# Editing an antibody Fv against a Trichinella RRM protein

The target is an RRM domain-containing protein from Trichinella pseudospiralis, possibly just one domain of it: MERQGYDTVVLIDLRSSMNELELSAICSQFGRVMLCEIVDDLPKIGIVSMENSKEASALLQSKKMRSICEFCVPLSQEGGQNI

The starting antibody Fv: VH: QVQLVQSGAEVKKPGASVKVSCKASGYTSTGYYMSWVRQAPGQGLEWMGVINSKGLKQYAQKLQGRVTMTTDTSTSTAYMELRSLRSDDTAVYYCARIESASKIVWGQGTTVTVSS VL: DIQMTQSPSSLSASVGDRVTITCRASEDTLGVLSWYQQKPGKAPKLLIYAADKLQTGVPSRFSGSGSGTDFTLTISSLQPEDFATYYCQQLLSGYTFGQGTKLEIK

A model of the two together, with the target as the first chain:
């Protein structure tokens, strides 16, 4: 069984109108959202922590997420300083 | 286990304004949205707008220009003010605190009656 | 704002029946829709979030399905406490509700 070892995803270049409630609601389709923040506006960048790595992986692999952001990448444990 | 307690019922005349309060008690987090929803007698739920603690505000298009939502973090209280009241603004007004898609708490409702 | 159209507006059913309620959105909701139950004089109660996720404490006879613009709430075996009004709500643009479906005992 392959493990990815991450719970947190960085969503880069989100739609300009996206807010944190809307992003959290979209991400809830993949599981329980533990943290959802928009940390920059140019480009708009979101940080989303899921309850576990399986949920985060499902989010990363979803075609639906590509309709709302340019890139969706995992956040490494060393780089995930934001709560 | 957040609880929301809203201010009491109001009777207003057309053209006046009303300001409803919604006070949170118990454990509170900083990552939340306060949504306001109204329900006219015998009618469905109507979303009015949403505000967060970071200054985001979004109002329903039909109410733009007549509604103002604010928060006072020192008292854990959110406010919704509706101006230029009309008889069809008669409704029960609810606040709803949204921390996530699955974590939503509702106030008990505030009845506002607008009559000449 | 995305508009929600809910049907039927009312429904009579018996205990034990399978009940289906639908919502249609005017625009793609990106699959994000909630279902609420409301009893007279009470605030709405969340049943389903993200179209098909069951809220904690809600009986498993409730289920949701759908994506994009078309969504369904199903009660597989109606119980006496399920007689209420049901609303859908989209959480993408304007957070609008459907008009409601009143479920009455036959």
């Amino acid at each position: 069984m392959e493990r990815q070892g991450y719970d947190t995803v960085v969503l880069i270049d989100l739609r300009s109108s996206m807010n944190e409630l809307e992003l959290s609601a979209i991400c809830s389709q993949f599981g329980r959202v533990m943290l959802c923040e928009i940390v920059d506006d140019l480009p708009k960048i979101g940080i989303v922590s899921m309850e576990n790595s399986k949920e985060a992986s499902a989010l990363l692999q979803s075609k639906k997420m590509r309709s709302i952001c340019e890139f969706c990448v995992p956040l490494s444990q060393e780089g995930g300083q934001n709560i | 286990q957040v609880q929301l307690v809203q201010s009491g019922a109001e009777v207003k005349k057309p053209g006046a304004s009303v300001k409803v309060s919604c006070k949170a008690s118990g454990y509170t987090s900083t990552g939340y949205y306060m949504s306001w929803v109204r329900q006219a007698p015998g009618q469905g739920l109507e979303w009015m707008g949403v505000i967060n603690s970071k200054g985001l505000k979004q109002y329903a298009q039909k109410l733009q220009g007549r509604v103002t939502m604010t928060t006072d973090t020192s008292t854990s209280t959110a406010y919704m003010e509706l101006r230029s009241l009309r008889s069809d603004d008669t409704a029960v007004y609810y606040c709803a605190r949204i921390e996530s898609a699955s974590k939503i708490v509702w106030g008990q409702g505030t009845t506002v009656t607008v009559s000449s | 704002d995305i508009q929600m159209t809910q049907s039927p507006s009312s429904l009579s059913a018996s205990v034990g029946d399978r009940v289906t309620i639908t919502c249609r959105a005017s625009e793609d909701t990106l699959g994000v829709l909630s279902w609420y139950q409301q009893k007279p004089g009470k605030a709405p109660k969340l049943l389903i979030y993200a179209a098909d996720k069951l809220q904690t404490g809600v009986p498993s006879r409730f289920s949701g399905s759908g994506s994009g613009t078309d969504f369904t709430l199903t009660i597989s075996s109606l119980q006496p406490e399920d007689f209420a009004t049901y609303y859908c709500q989209q959480l993408l643009s304007g957070y609008t509700f459907g008009q409601g479906t009143k479920l009455e005992i036959k």

The site centers on the target helix spanning E20 to Q29, with neighboring loops, strands and a second helix around it. Binder residues are marked HC (heavy chain) or LC (light chain) and numbered sequentially along each chain; unmarked residues belong to the target.

All structures and effects on binding here are a model's predictions, not measurements. Each variant is built on the current lead and compared with it.

## LC A50Y

LC A50, in CDR-L2, rests against S28 and Q29. With tyrosine there, the variant is predicted to bind far more loosely than the current lead. It has no reliable docking position, perhaps because the ring cannot fit so close to the helix.

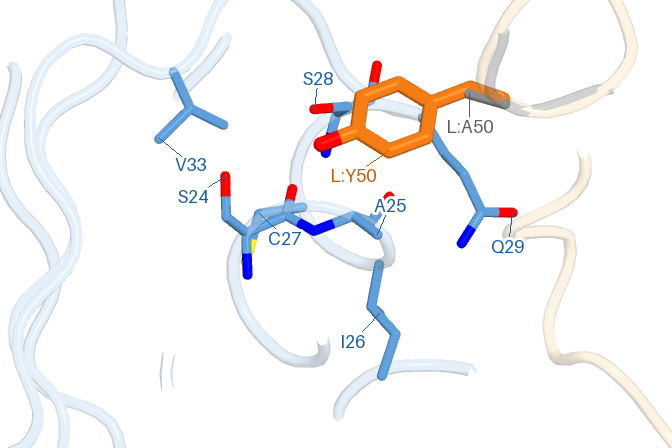
LC A50Y overlaid on the earlier pose near S28 and Q29, with the old side chain gray, the new one orange and target residues blue. These views use one predicted model apiece and draw its polar contacts as dashes; the text follows the consensus of the predictions, so the two can differ.

## HC L56T, LC L30Y and LC G31S

HC L56 contacts N19, the LC L30 backbone hydrogen-bonds to Q29, and LC G31 grazes Q29 and K64. In the model, these edits appear to compromise binding severely. No convincing complex emerges, and the blame cannot be assigned to any one edit.

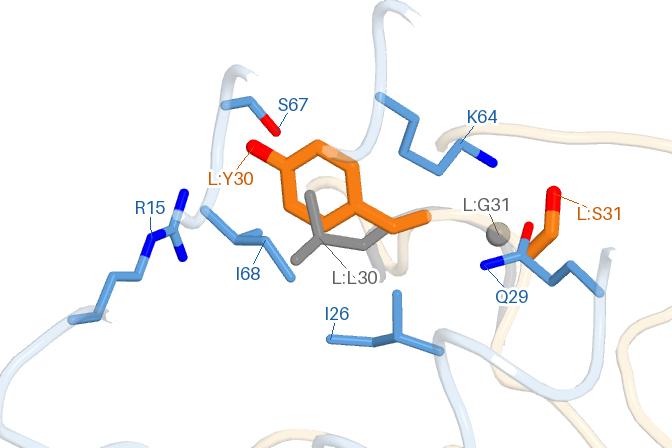
LC L30Y and G31S overlaid on the earlier pose, near I26, Q29 and K64.

## HC A101H

HC A101, in CDR-H3, sits against A25. With histidine, the complex is predicted to form less readily. Its geometry is uncertain, though a ring may be too bulky for this arrangement of the chains.

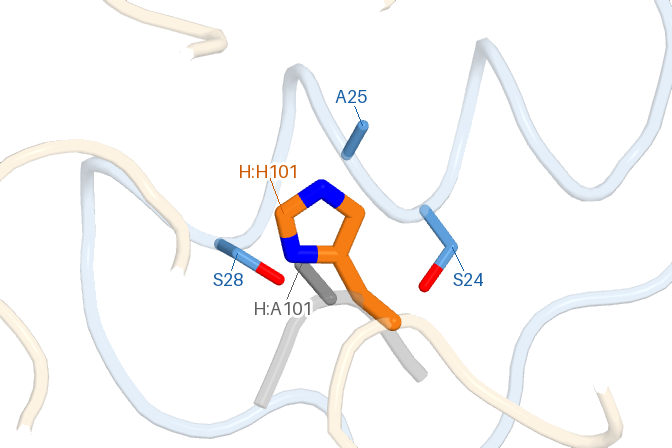
HC A101H with target residues S24, A25 and S28.

## LC L92Y

LC L92, in CDR-L3, only brushes E22 and I26. The tyrosine variant is expected to bind about as tightly as the current lead, which stays. The new residue lies against R15 and I26 and hydrogen-bonds to R15 through both side chain and backbone. Exposed polar groups give up water to make such bonds, which may cancel the benefit.

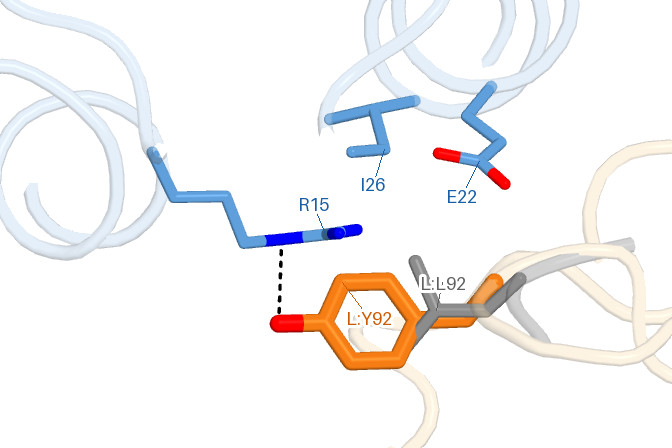
LC L92Y with target residues R15, E22 and I26.

## HC Y33F, LC Y49R and LC A50F

HC Y33 covers N19, E20 and L21 and hydrogen-bonds to the E20 backbone. LC Y49 touches S28, and LC A50 touches S28 and Q29. Together the edits appear to weaken modelled binding, and no dependable pose is found. The lost hydroxyl, the new charge or another ring at LC 50 could each contribute.

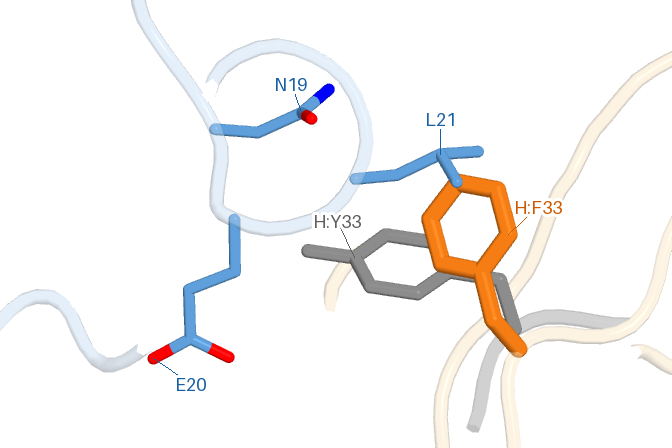
HC Y33F overlaid on the earlier pose, near N19, E20 and L21.

## LC G31H, LC V32F and LC A50E

LC G31 skims Q29 and K64, LC V32 meets A25 and I26, and LC A50 meets S28 and Q29. After these edits, the complex is predicted to form far less readily. The model cannot place the binder with confidence. All three side chains grow, so crowding is plausible.

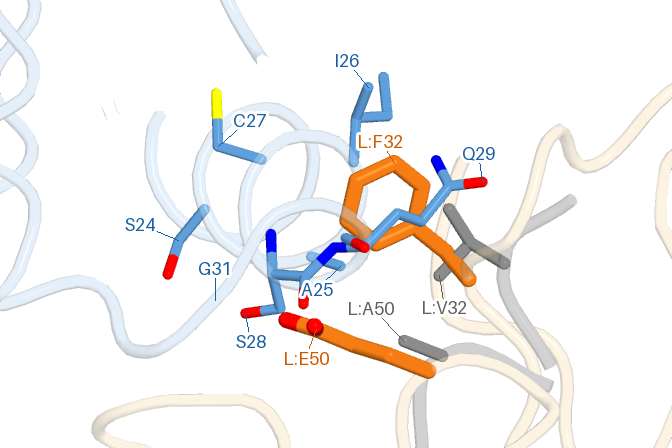
LC V32F and A50E overlaid on the earlier pose, along target residues S24 to Q29.

## HC G31S, HC Y33E and HC A101H

HC G31 has no stable contact, HC Y33 covers N19 through L21, and HC A101 touches A25. This variant is predicted to bind far more tightly and becomes the current lead.

The binder shifts on the target. HC S31 hydrogen-bonds to the V33 backbone and contacts M34, while HC E33 only grazes L21 and S24. HC H101 lies across A25, S28 and Q29, with a backbone-to-backbone hydrogen bond to S28.

Elsewhere, HC S29 gains a hydrogen bond to R32, and HC N52 and HC L56 take over L21 from HC I98. HC L56 leaves N19, and LC L30 loses its bond to Q29. Since HC A101H alone was unfavorable, the gain seems to need at least one of the other edits, perhaps to permit the shift.

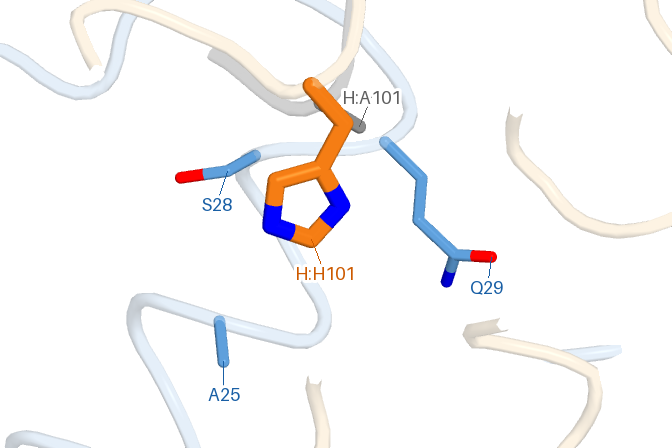
HC A101H near A25, S28 and Q29, with the old binder overlaid on the new pose.

## HC S100H

HC S100 nestles against the target's G31. Histidine here appears to reduce predicted binding. It reaches S28 and R32 as well, and LC S93 picks up E22, but LC L30 loses contact with R15. The larger side chain may nudge the binder out of position.

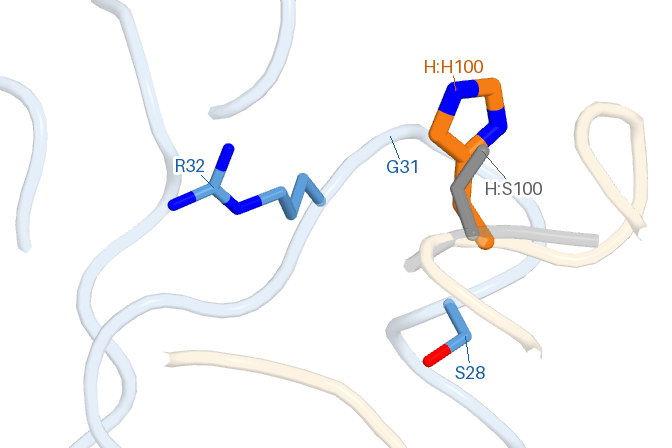
HC S100H with target residues S28, G31 and R32.

## LC Y95K

In the current lead, LC Y95 makes only glancing contact with A25. With lysine, the complex is computed to form less readily. Lysine also just grazes A25, and LC L30 again leaves R15. Direct contacts explain little, so the tyrosine may be supporting the binder's own loops.

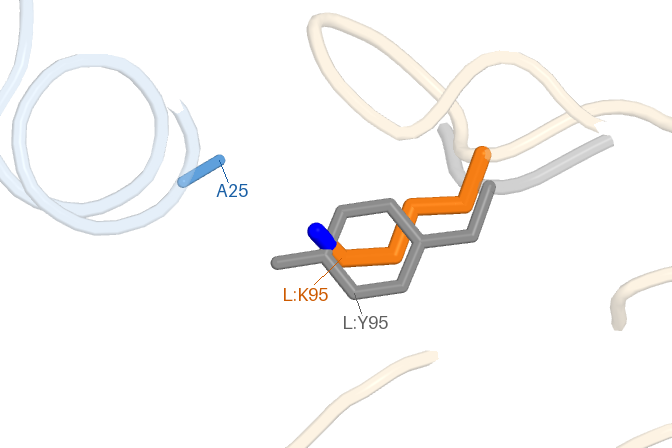
LC Y95K with target residue A25.

## HC S31R

HC S31 bonds to the V33 backbone and touches M34. The arginine variant is a looser predicted binder than the current lead. It still touches M34, and its hydrogen bond moves to that residue's backbone. Placing a positive charge near R32 may be the cost.

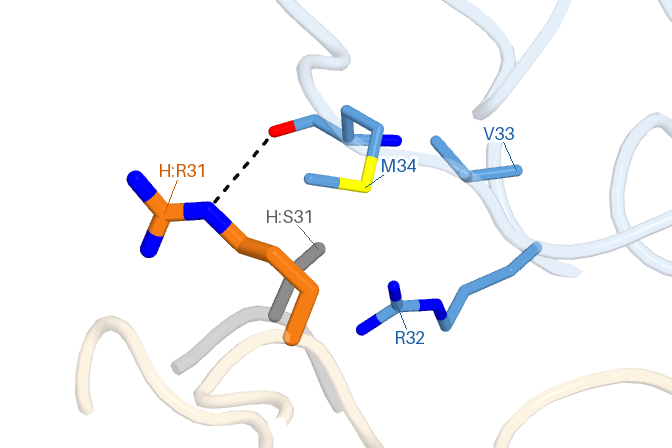
HC S31R with target residues R32, V33 and M34.

## HC S31Y

The same serine, with its V33 bond and M34 contact, now becomes tyrosine. The edit appears roughly neutral for modelled binding and is not kept. The ring lies against S24, V33 and M34, and the hydrogen bond switches to S24. There seems to be room here, which points to charge rather than bulk as arginine's problem.

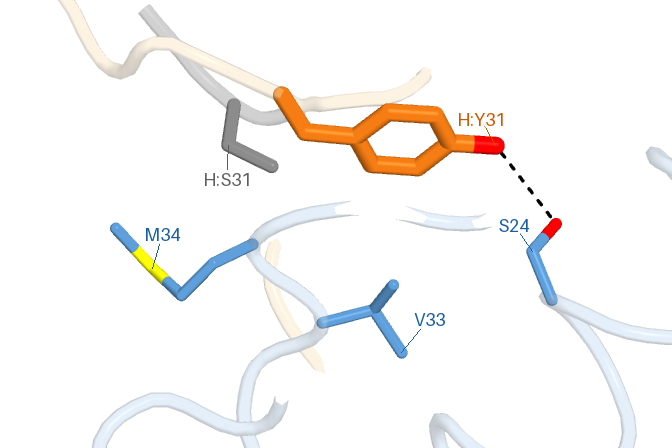
HC S31Y with target residues S24, V33 and M34.

## LC Y95N

This edit returns to the tyrosine that skims A25. With asparagine, the complex is predicted to form far less readily. The new residue has no lasting target contact, and HC L56 loses L21. As with lysine, a contact elsewhere disappears, suggesting that the ring helps hold the binding surface in shape.

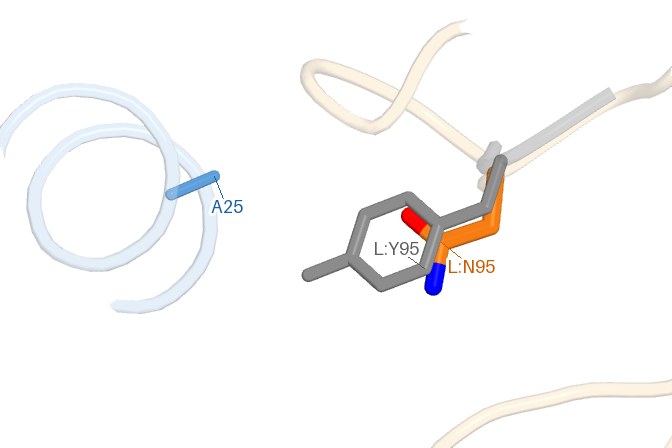
LC Y95N with target residue A25.

## HC S29D

HC S29, in CDR-H1, hydrogen-bonds to R32. The aspartate variant is predicted to bind more tightly and becomes the current lead. HC D29 presses against R32 and forms a salt bridge, so charge pairing is the likely benefit. Across the interface, the LC G31 backbone gains a hydrogen bond to K64, and LC S93 contacts and hydrogen-bonds to E22.

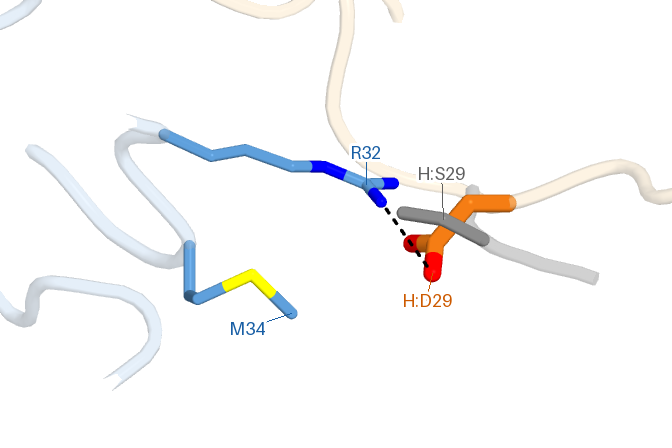
HC S29D with target residues R32 and M34.

## LC G31D

LC G31 holds K64 through its backbone. Aspartate appears to leave predicted binding about the same, so glycine stays. A salt bridge to K64 replaces the backbone bond, while HC K54 loses a hydrogen bond to the C36 backbone. The exchange may simply break even.

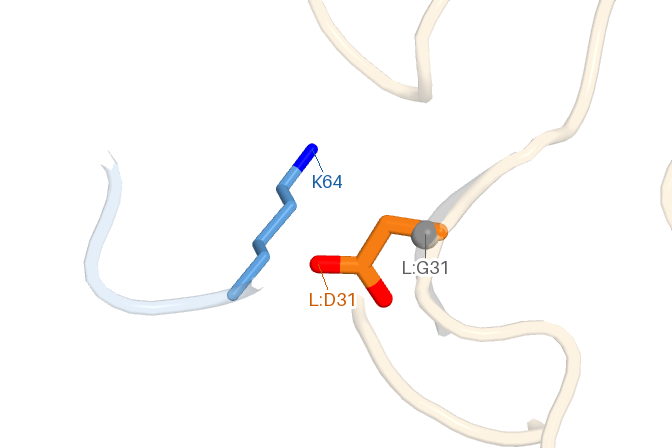
LC G31D with target residue K64.

## HC L56K, HC E99Y and LC V32N

HC L56 contacts E20 and L21, HC E99 lies against R32, and LC V32 meets Q29. With these edits, the complex is expected to form less readily.

HC K56 keeps only L21, HC Y99 still touches R32, and LC N32 merely brushes the helix. LC L30 regains its bond to Q29, but the LC G31 bond to K64, the LC S93 bond to E22 and the LC A50 contact with Q29 all vanish. Losing two greasy side chains or the acid beside R32 could matter, but no edit is isolated.

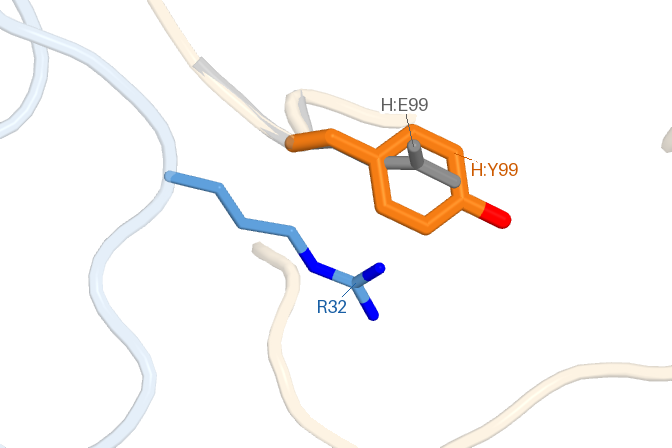
HC E99Y with target residue R32.

## HC S100Q

HC S100 still sits against the target's G31. The glutamine variant is a far looser predicted binder than the current lead, and it has no trustworthy pose. Taken with the histidine result, this suggests that only a small side chain fits here.

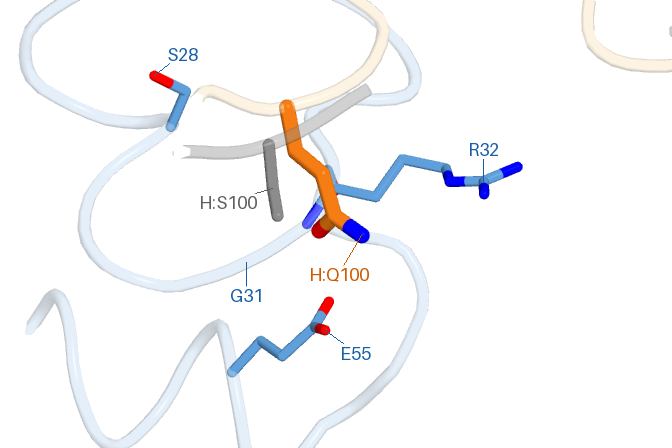
HC S100Q with target residues S28, G31, R32 and E55.

## LC L92F

LC L92 now rests on I26. Phenylalanine appears to boost predicted binding, and the edit is kept. The ring contacts both E22 and I26, probably burying more of the helix, and HC S31 gains contact with R32. Tyrosine was neutral here before the binder shifted, so the difference cannot be pinned on its hydroxyl.

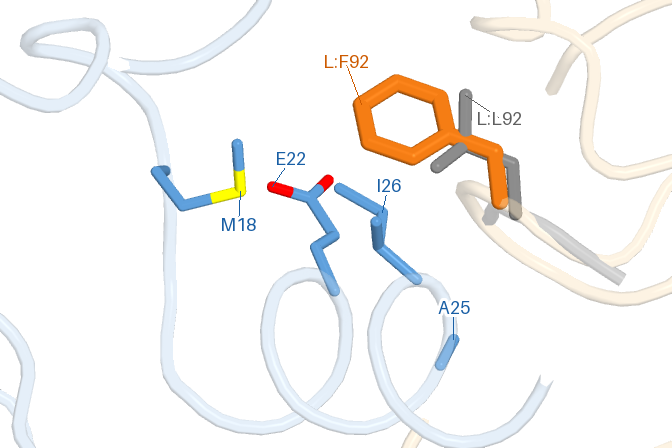
LC L92F with target residues M18, E22, A25 and I26.

## The resulting design

The best design overall carries HC S29D, HC G31S, HC Y33E, HC A101H and LC L92F. It has a confidently modelled interface and is predicted to bind far better than the start.

Its sequence: VH: QVQLVQSGAEVKKPGASVKVSCKASGYTDTSYEMSWVRQAPGQGLEWMGVINSKGLKQYAQKLQGRVTMTTDTSTSTAYMELRSLRSDDTAVYYCARIESHSKIVWGQGTTVTVSS VL: DIQMTQSPSSLSASVGDRVTITCRASEDTLGVLSWYQQKPGKAPKLLIYAADKLQTGVPSRFSGSGSGTDFTLTISSLQPEDFATYYCQQLFSGYTFGQGTKLEIK

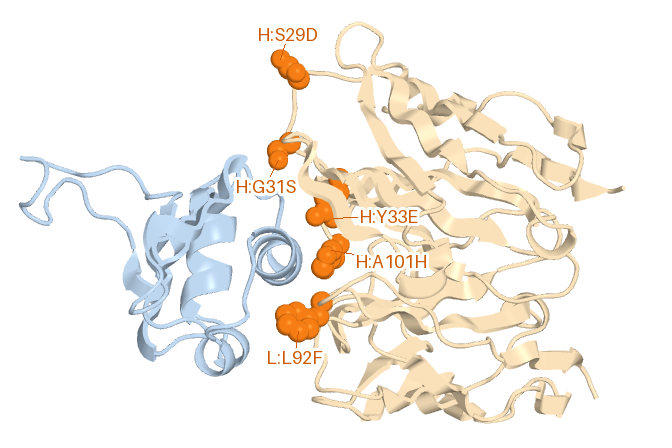
The final complex, with the target pale blue, the binder pale orange and side chains that differ from the start as orange spheres.

## What this target wants

The predictions favor close packing along the helix: leucine at HC 56 and asparagine at HC 52 against L21, histidine at HC 101 across A25, S28 and Q29, and phenylalanine at LC 92 over E22 and I26. Hydrophobic LC L30 and LC V32 also cover I26. The histidine is favored only in the company of the CDR-H1 edits.

Complementary charges surround this core. HC K54 pairs with E20, LC D28 with R15, and HC E99 with R32. Aspartate is favored at HC 29, although its bridge to R32 is not among the final model's contacts. Uncharged serine or tyrosine suits HC 31 beside M34, LC S93 bonds to E22, and the backbones of LC G31 and LC A50 hold K64.

The predictions argue against enlarging HC S100 or LC A50, adding positive charge at HC 31 near R32, or replacing the LC Y95 ring with a polar side chain, even though that ring hardly meets the target.